# Side-chain changes in a nanobody designed against a DUF4391 protein

The starting design was a nanobody (VHH) modelled against a DUF4391 domain-containing protein from Actinomycetota. All structures and binding effects described here were predicted by computation, and none was measured in a laboratory.

Target sequence: MTDLLYRWPTAAEFARRIPKDKFYGRGRDRAAVKEKFVAEVDRITWAYKLAEVTVNLPDSDAVPEVQVFEVVAKEDDISDQVLRAMDTAVLSPIIFEVMRDHGDRREVRMVAAHKKLGSGAPTLSGYFSTGWMPSEAERSPLPAAVSLEALYEALLEPLTRVTVRAEDSVAEVSDRLNQVGKLEREVAALERKIRTEKQFNRKVELRRNLKIKQQELESQR

Starting nanobody sequence: EVQLLESGGGEVQPGGSLRLSCAASGFTFSSSFMSWYRQAPGKQREWVSTILTGGRIIYAESVKGRFTISRDNAKNTLYLQMSSLRAEDTAVYYCAKLLGALGYIAGSDFVYWGQGTLVTVKP

Computed backbone of the complex, before any changes:
Amino acid sequence: MTDLLYRWPTAAEFARRIPKDKFYGRGRDRAAVKEKFVAEVDRITWAYKLAEVTVNLPDSDAVPEVQVFEVVAKEDDISDQVLRAMDTAVLSPIIFEVMRDHGDRREVRMVAAHKKLGSGAPTLSGYFSTGWMPSEAERSPLPAAVSLEALYEALLEPLTRVTVRAEDSVAEVSDRLNQVGKLEREVAALERKIRTEKQFNRKVELRRNLKIKQQELESQR
Amino acid sequence: EVQLLESGGGEVQPGGSLRLSCAASGFTFSSSFMSWYRQAPGKQREWVSTILTGGRIIYAESVKGRFTISRDNAKNTLYLQMSSLRAEDTAVYYCAKLLGALGYIAGSDFVYWGQGTLVTVKP
Repeated sequence: MTDLLYRWPTAAEFARRIPKDKFYGRGRDRAAVKEKFVAEVDRITWAYKLAEVTVNLPDSDAVPEVQVFEVVAKEDDISDQVLRAMDTAVLSPIIFEVMRDHGDRREVRMVAAHKKLGSGAPTLSGYFSTGWMPSEAERSPLPAAVSLEALYEALLEPLTRVTVRAEDSVAEVSDRLNQVGKLEREVAALERKIRTEKQFNRKVELRRNLKIKQQELESQR
Repeated sequence: EVQLLESGGGEVQPGGSLRLSCAASGFTFSSSFMSWYRQAPGKQREWVSTILTGGRIIYAESVKGRFTISRDNAKNTLYLQMSSLRAEDTAVYYCAKLLGALGYIAGSDFVYWGQGTLVTVKP
């Protein structure tokens, strides 16, 4: 788990409140999504808009802007379902800063899914997050980048722990993240089997298979 | 001041075609995300299509394959070519400038609207 917050440029500040009902969607799911937003979300602010005009980096169809959303929790946290509803509704990548009041302290975590835009709903990875930090924690400068697409991948790299290679596209990073997720599930399944296996010979075989999958996973990072 | 002026609406038979235009001024058109919305009588305004600054186009499922959005940055004009029109397409059509890449959630708070142009598809 990486403890990291970015110092967003003042030129990119946008600071616009978004009403929750913009994210409830249409059709049969609306009531269920509304219930989760009402239970979990106090306020949503479109805090920063990273765009060619605000950060002087070329945009692309893959990354037309990068949005920073501040999401204030009513209680302890914001669920991935709520974050996914916001991500699904927005035509550009989002980085969330989720905030909560915990006793006398305000805490923040940075969370994002890797987003690949398409002709329909976006393709989202699972969510990657920092731990909770004090809201006053020191912030790091943005990584250097030559485009919004490169900046987006660099912003997420510490969270995903997948090295972004030179000339990687959003689509290529998306595919690699899907493969890593698959391998991680396979490793977790093997670890569970090992914990419950009673026969020594079977345990040895499972550990051998686990090692092979762990090496394959490391090669993707 | 953002100004959007739609034109090209009218009456048409089912299966017919119309081309809507939206003349834009008061902002840098080429760097703006632009959309069409429509509002049928007694219904809420609904999203139709968005064109991004890089030219990427997204359509609502109900119009995909029948409508084509385009833009002419030299003329500051947004277009909607509508074909295979159905009675269900009867609505006031609105040109919209988006505040950012929030097209799916673009409601009144994040959109500058034109005055609208009426399209009537006879039953």

Residues are numbered sequentially along each chain, without an antibody numbering scheme, and every mutation was in the binder.

The nanobody began with all three CDR loops on the target. In CDR1, Phe33 lay against target Pro64 and Glu65. In CDR2, Thr53 hydrogen-bonded to target Asp59, Arg56 reached target Asp61, Leu117 and Gly118, and Thr50 and Ile58 met target Leu91. CDR3 covered a largely nonpolar surface, with Leu102 on target Trp46 and Val90, Tyr104 on target Ala89 and Leu91, Ile105 on target Phe23 and Ala89, and Phe110 on target Ile18, Pro19 and Trp46.

## CDR3 and the surface around target Leu91

Trial 1 changed isoleucine 57 to threonine, tyrosine 104 to isoleucine and isoleucine 105 to arginine, and computed binding went up. Position 57 had no stable contact before or after. Ile104 kept the contact with target Leu91 but not Ala89, while Arg105 kept target Ala89 but not Phe23. Elsewhere, binder Leu99 gained target Phe14 and binder Phe110 lost target Pro19. These contacts did not clearly explain the gain. The variant became the parent sequence, the best design so far and the basis for the next trial.

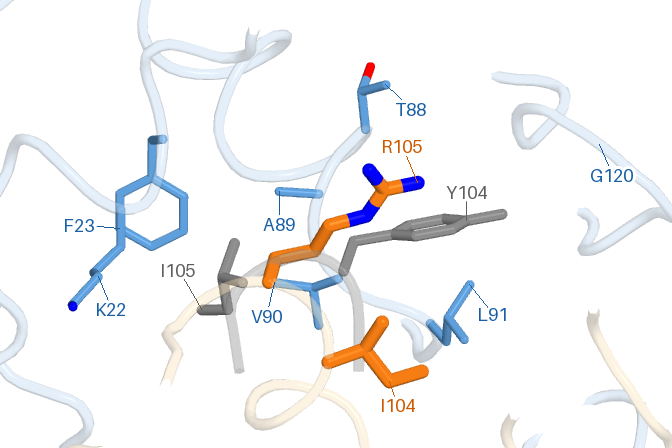
Isoleucine 105 to arginine and tyrosine 104 to isoleucine near target Phe23, Ala89 and Leu91, with old side chains gray, new ones orange and target residues blue. Dashes in these pictures mark polar contacts in a single prediction; the text follows the consensus of the predictions, so the two can differ.

Trial 2 combined serine 31 to arginine, glycine 54 to asparagine and arginine 105 to leucine, and the variant was far less likely to bind, by the model. In the parent sequence, Ser31 and Gly54 only grazed target Val53 and Asp61, respectively, and Arg105 rested on target Ala89. The variant could not be placed reliably, so the cause remained unclear.

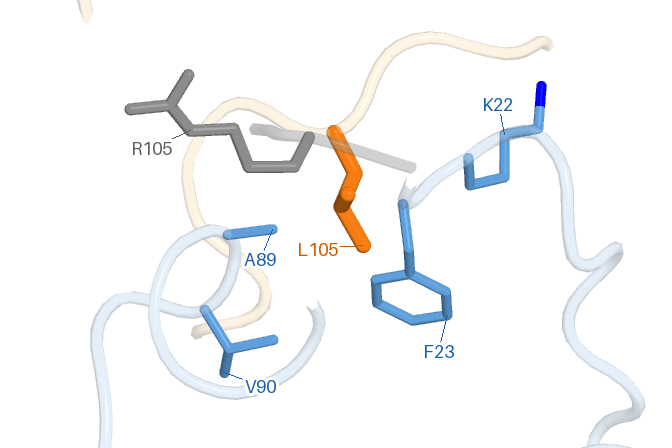
Arginine 105 to leucine beside target Lys22, Phe23, Ala89 and Val90.

In trial 3, glycine 54 to tyrosine, leucine 99 to phenylalanine and alanine 101 to leucine were together predicted to diminish binding greatly. Leu99 had touched target Phe14 and made a backbone hydrogen bond to target Lys49, while Ala101 had fitted against target Leu91 and Ser92. All three replacements added bulk, so crowding was plausible, but there was no dependable structure to confirm it.

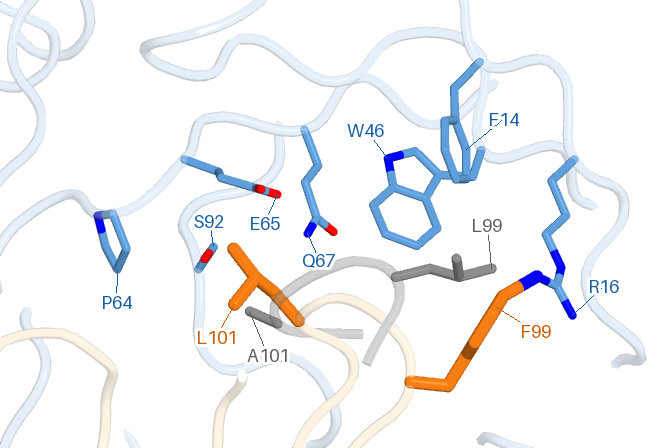
Alanine 101 to leucine and leucine 99 to phenylalanine among target Phe14, Trp46, Glu65 and Ser92.

Trial 4 changed only isoleucine 104 to proline, and computed binding fell sharply. Ile104 had leaned on target Leu91, whereas the proline variant had no well-defined position on the target. Proline restricts the backbone and removes its amide hydrogen, so it may have prevented a CDR3 shape that tyrosine and isoleucine both allowed.

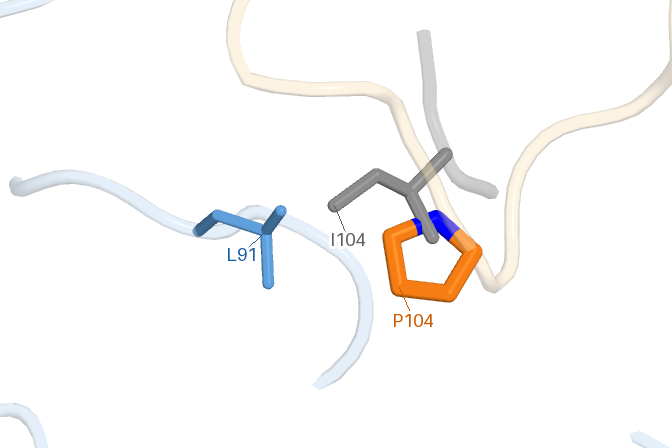
Isoleucine 104 to proline next to target Leu91.

Trial 5 introduced threonine 53 to tyrosine, alanine 101 to tryptophan and alanine 106 to aspartate, and the variant was predicted to bind far more weakly. Thr53 had hydrogen-bonded to target Asp59, Ala101 had sat against target Leu91 and Ser92, and Ala106 had touched target Lys22 and hydrogen-bonded to it through the backbone. No convincing complex emerged. As in trial 3, a large residue at 101 may not have fitted, although neither trial isolated it.

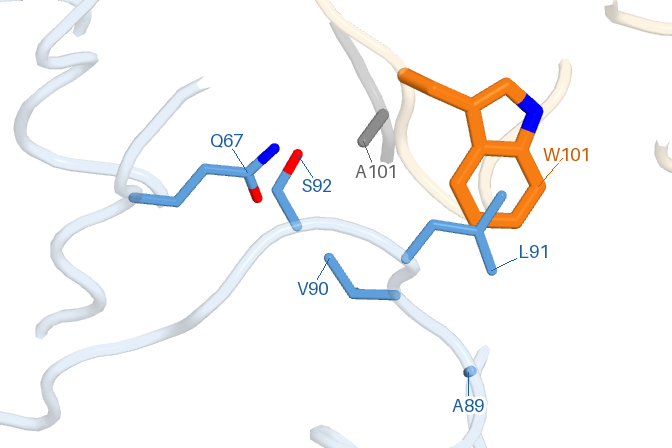
Alanine 101 to tryptophan near target Gln67, Val90, Leu91 and Ser92.

## CDR2 and the target loop at Gly118

Trial 6 changed arginine 56 to lysine, and the modelled interaction got stronger. Like arginine, lysine lay against target Asp61 and Gly118 and hydrogen-bonded to the Gly118 backbone. It traded packing against target Leu117 for a hydrogen bond to that residue's backbone, and its own backbone bonded to target Asp61. Its compact charged tip probably suited the loop's carbonyl groups better than arginine's broad one. Lys56 was carried forward.

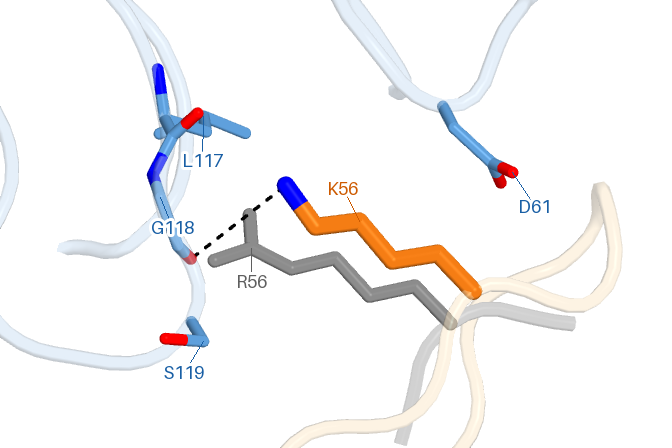
Arginine 56 to lysine with target Asp61, Leu117, Gly118 and Ser119.

## CDR3 at target Leu91 and Trp46

Trial 7 applied isoleucine 104 to proline to the new parent sequence, and computed binding again dropped steeply. Ile104 had still been touching target Leu91, and the variant again lacked a reliable placement. Lys56 evidently could not compensate for proline in CDR3.

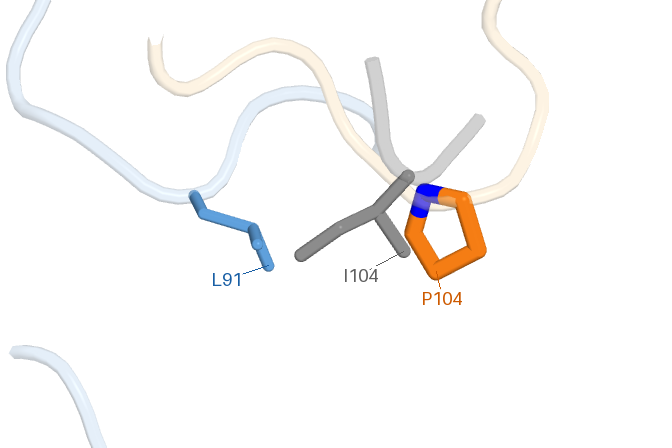
Isoleucine 104 to proline, shown with target Leu91.

In trial 8, phenylalanine 110 to isoleucine made the nanobody much less likely to bind, by the model. The phenyl ring had rested on target Ile18 and Trp46, and without it no trustworthy complex was predicted. Since isoleucine is also hydrophobic, the patch seemed to need the ring's reach or flat face.

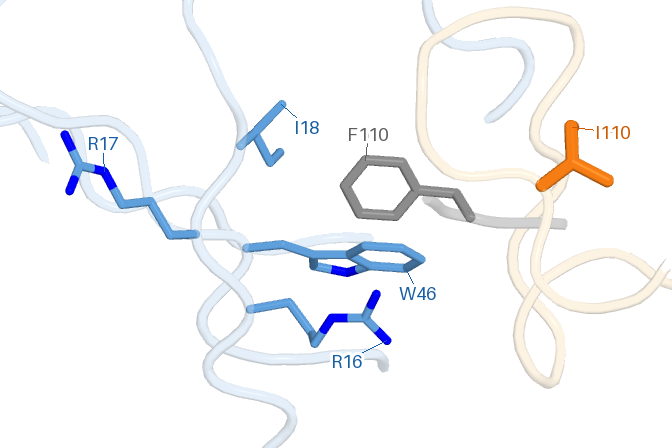
Phenylalanine 110 to isoleucine, overlaid on the parent pose near target Arg16, Ile18 and Trp46.

## Around target Asp59, Phe23 and Trp46

Trial 9 changed glycine 54 to lysine, isoleucine 58 to valine and arginine 105 to isoleucine, and the variant was predicted to bind more tightly. Gly54 had made a backbone hydrogen bond to target Asp61, whereas Lys54 lay along target Asp59, Ser60 and Asp61 and formed a salt bridge with Asp59. Val58 settled against target Leu91, Ser119 and Gly120, where isoleucine had made only glancing contact. Ile105, the starting residue, met target Lys22, Phe23 and Val90 in place of Ala89.

Binder Glu46 also gained a salt bridge with target Arg26, although binder Ala101 lost its packing against target Leu91 and Ser92. Charge pairing and closer nonpolar fit could both have helped, but their shares could not be separated. All three mutations entered the parent sequence.

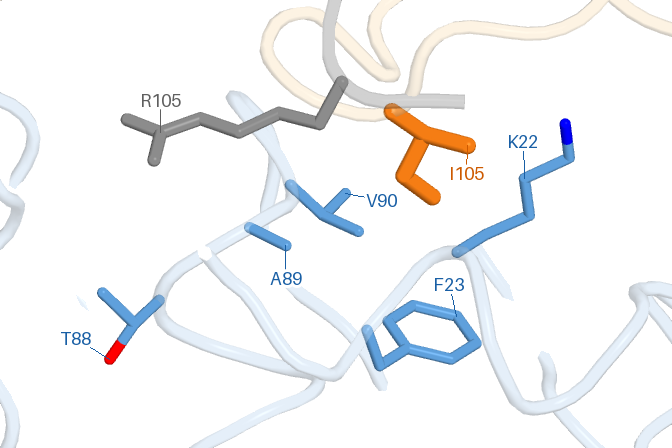
Arginine 105 to isoleucine among target Lys22, Phe23, Ala89 and Val90.

Trial 10 combined leucine 52 to valine, leucine 102 to glutamate and glycine 107 to alanine, and the modelled interaction got much weaker. Val52 kept the contact with target Pro64, and position 107 still only brushed target Lys22. Leu102, however, had packed against target Trp46 and Gln67 and shared a backbone hydrogen bond with target Leu91, while Glu102 merely skimmed target Ala89. The salt bridge to target Arg26 also disappeared. A charge at a largely nonpolar site was the likeliest cause, though it was not tested alone.

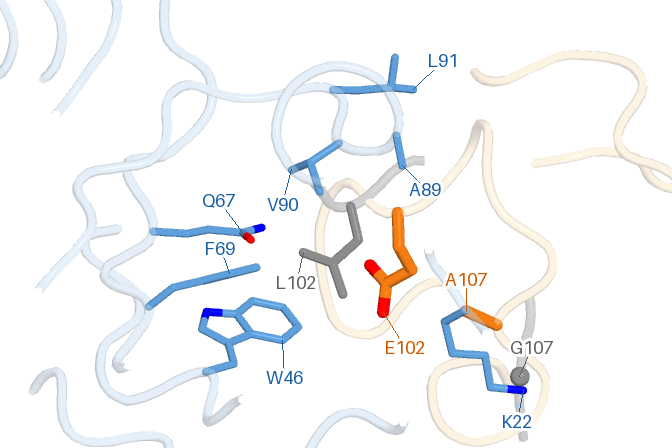
Leucine 102 to glutamate and glycine 107 to alanine with target Lys22, Trp46, Gln67 and Leu91.

With valine 58 to threonine, glycine 100 to tyrosine and phenylalanine 110 to methionine in trial 11, computed binding went far down. Val58 had contacted target Leu91, Ser119 and Gly120, Gly100 had lightly touched target Trp46, Lys49 and Glu65, and Phe110 had covered target Ile18 and Trp46. The variant's placement was uncertain. Losing the ring at 110 echoed trial 8, but any of the mutations could have contributed.

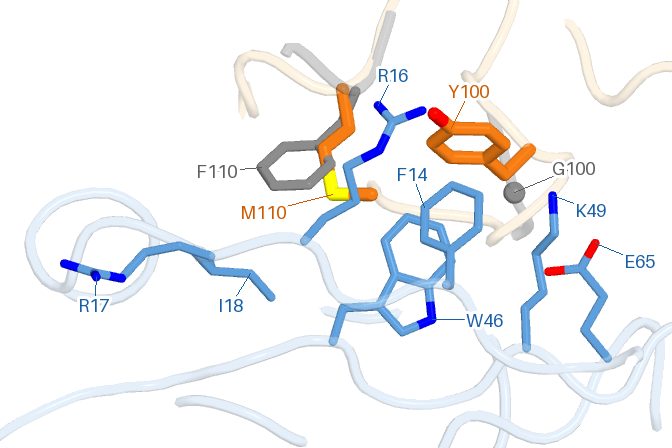
Phenylalanine 110 to methionine and glycine 100 to tyrosine, overlaid on the parent pose near target Ile18, Trp46, Lys49 and Glu65.

## CDR1 at target Pro64

Trial 12 changed phenylalanine 33 to asparagine, which was predicted to diminish binding. Phe33 had covered target Pro64 and Glu65, while Asn33 scarcely reached Glu65. Aromatic rings pack well against proline, and the smaller, polar side chain probably could not replace that surface. A backbone hydrogen bond gained between binder Ala101 and target Leu91 did not offset the loss.

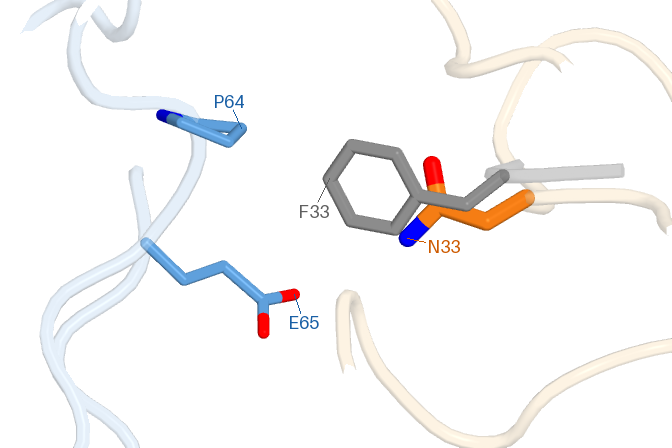
Phenylalanine 33 to asparagine beside target Pro64 and Glu65.

## CDR3 along target Ile18, Lys22 and Trp46

Trial 13 made the mutations valine 58 to alanine, isoleucine 105 to leucine and phenylalanine 110 to arginine, and the variant was predicted to bind much more weakly. Alanine offered less surface to target Leu91, leucine altered the shape facing target Phe23, and arginine brought a charge to target Ile18 and Trp46, near target Arg16. Without a reliable complex, each remained only a possible cause.

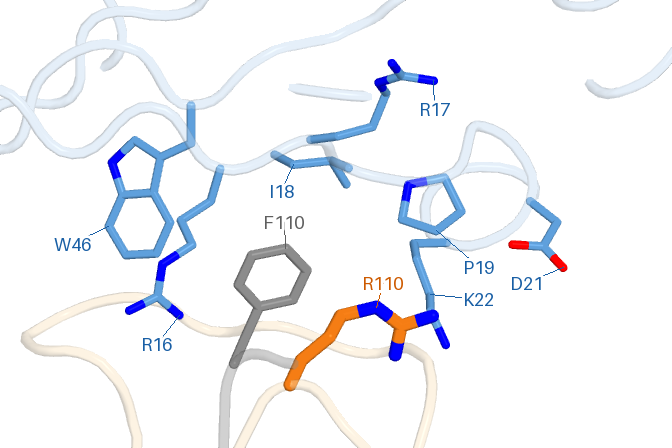
Phenylalanine 110 to arginine, overlaid on the parent pose near target Arg16, Ile18 and Trp46.

In trial 14, glycine 107 to isoleucine was predicted to boost binding. Glycine had hardly reached target Lys22, whereas isoleucine packed against it, probably using the hydrocarbon portion of the lysine side chain. The backbones of binder Gln44 and Arg45 gained hydrogen bonds to target Arg26, and binder Val58 reached target Leu117. Binder Lys54 lost its contact with target Ser60, and binder Ile104 lost a backbone hydrogen bond to target Ala89. Ile107 joined the parent sequence.

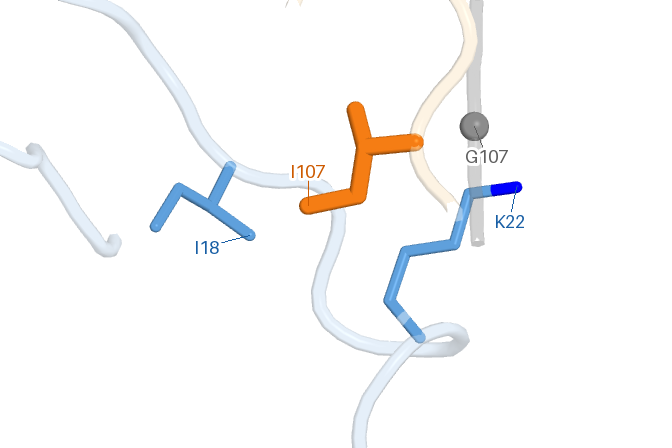
Glycine 107 to isoleucine near target Ile18 and Lys22.

Trial 15 tested glycine 100 to tyrosine alone, and the modelled interaction got far weaker. Tyrosine packed against target Trp46, Lys49 and Glu65, which glycine had only grazed, and binder Lys54 and Ala101 gained backbone hydrogen bonds. However, binder Phe33 lost target Glu65, binder Trp47 lost target Leu91, and the salt bridge from binder Glu46 to target Arg26 broke. The ring may have made its local contacts by displacing the wider interface.

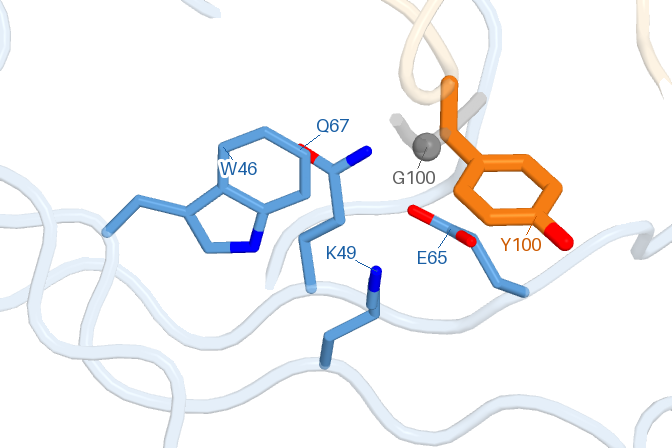
Glycine 100 to tyrosine among target Trp46, Lys49, Glu65 and Gln67.

## The interface as a whole

The best design came from trial 14 and was predicted, with a confidently modelled interface, to bind far more tightly than the start. It differed from the starting sequence by Lys54, Lys56, Thr57, Val58, Ile104 and Ile107.

Final nanobody sequence: EVQLLESGGGEVQPGGSLRLSCAASGFTFSSSFMSWYRQAPGKQREWVSTILTKGKTVYAESVKGRFTISRDNAKNTLYLQMSSLRAEDTAVYYCAKLLGALGIIAISDFVYWGQGTLVTVKP

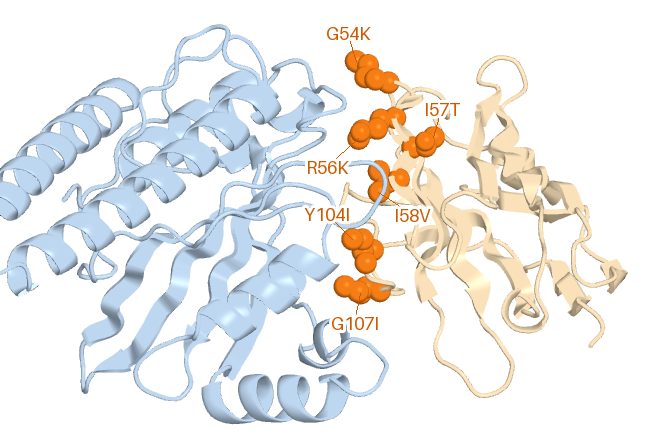
The final complex, with the target pale blue, the binder pale orange and side chains that differ from the start as orange spheres.

The predictions favored a hydrophobic CDR3, with Leu102 and Phe110 around target Trp46, Ile104 and Ile105 across target Leu91, Ala89 and Phe23, and Ile107 against target Lys22. Beside this core, they favored Phe33 on target Pro64, Val58 on target Leu91, and lysines at binder positions 54 and 56 facing the acidic target Asp59 and Asp61. Single mutations supported Phe33, Lys56, Ile107 and Phe110 most directly, while the evidence for Lys54, Val58, Leu102 and Ile105 came from combined changes.

In the binder, the predictions disfavored proline at 104, tyrosine in place of Gly100, and loss of the aromatic ring at 33 or 110. With less certainty, they also argued for keeping position 101 small and position 102 uncharged.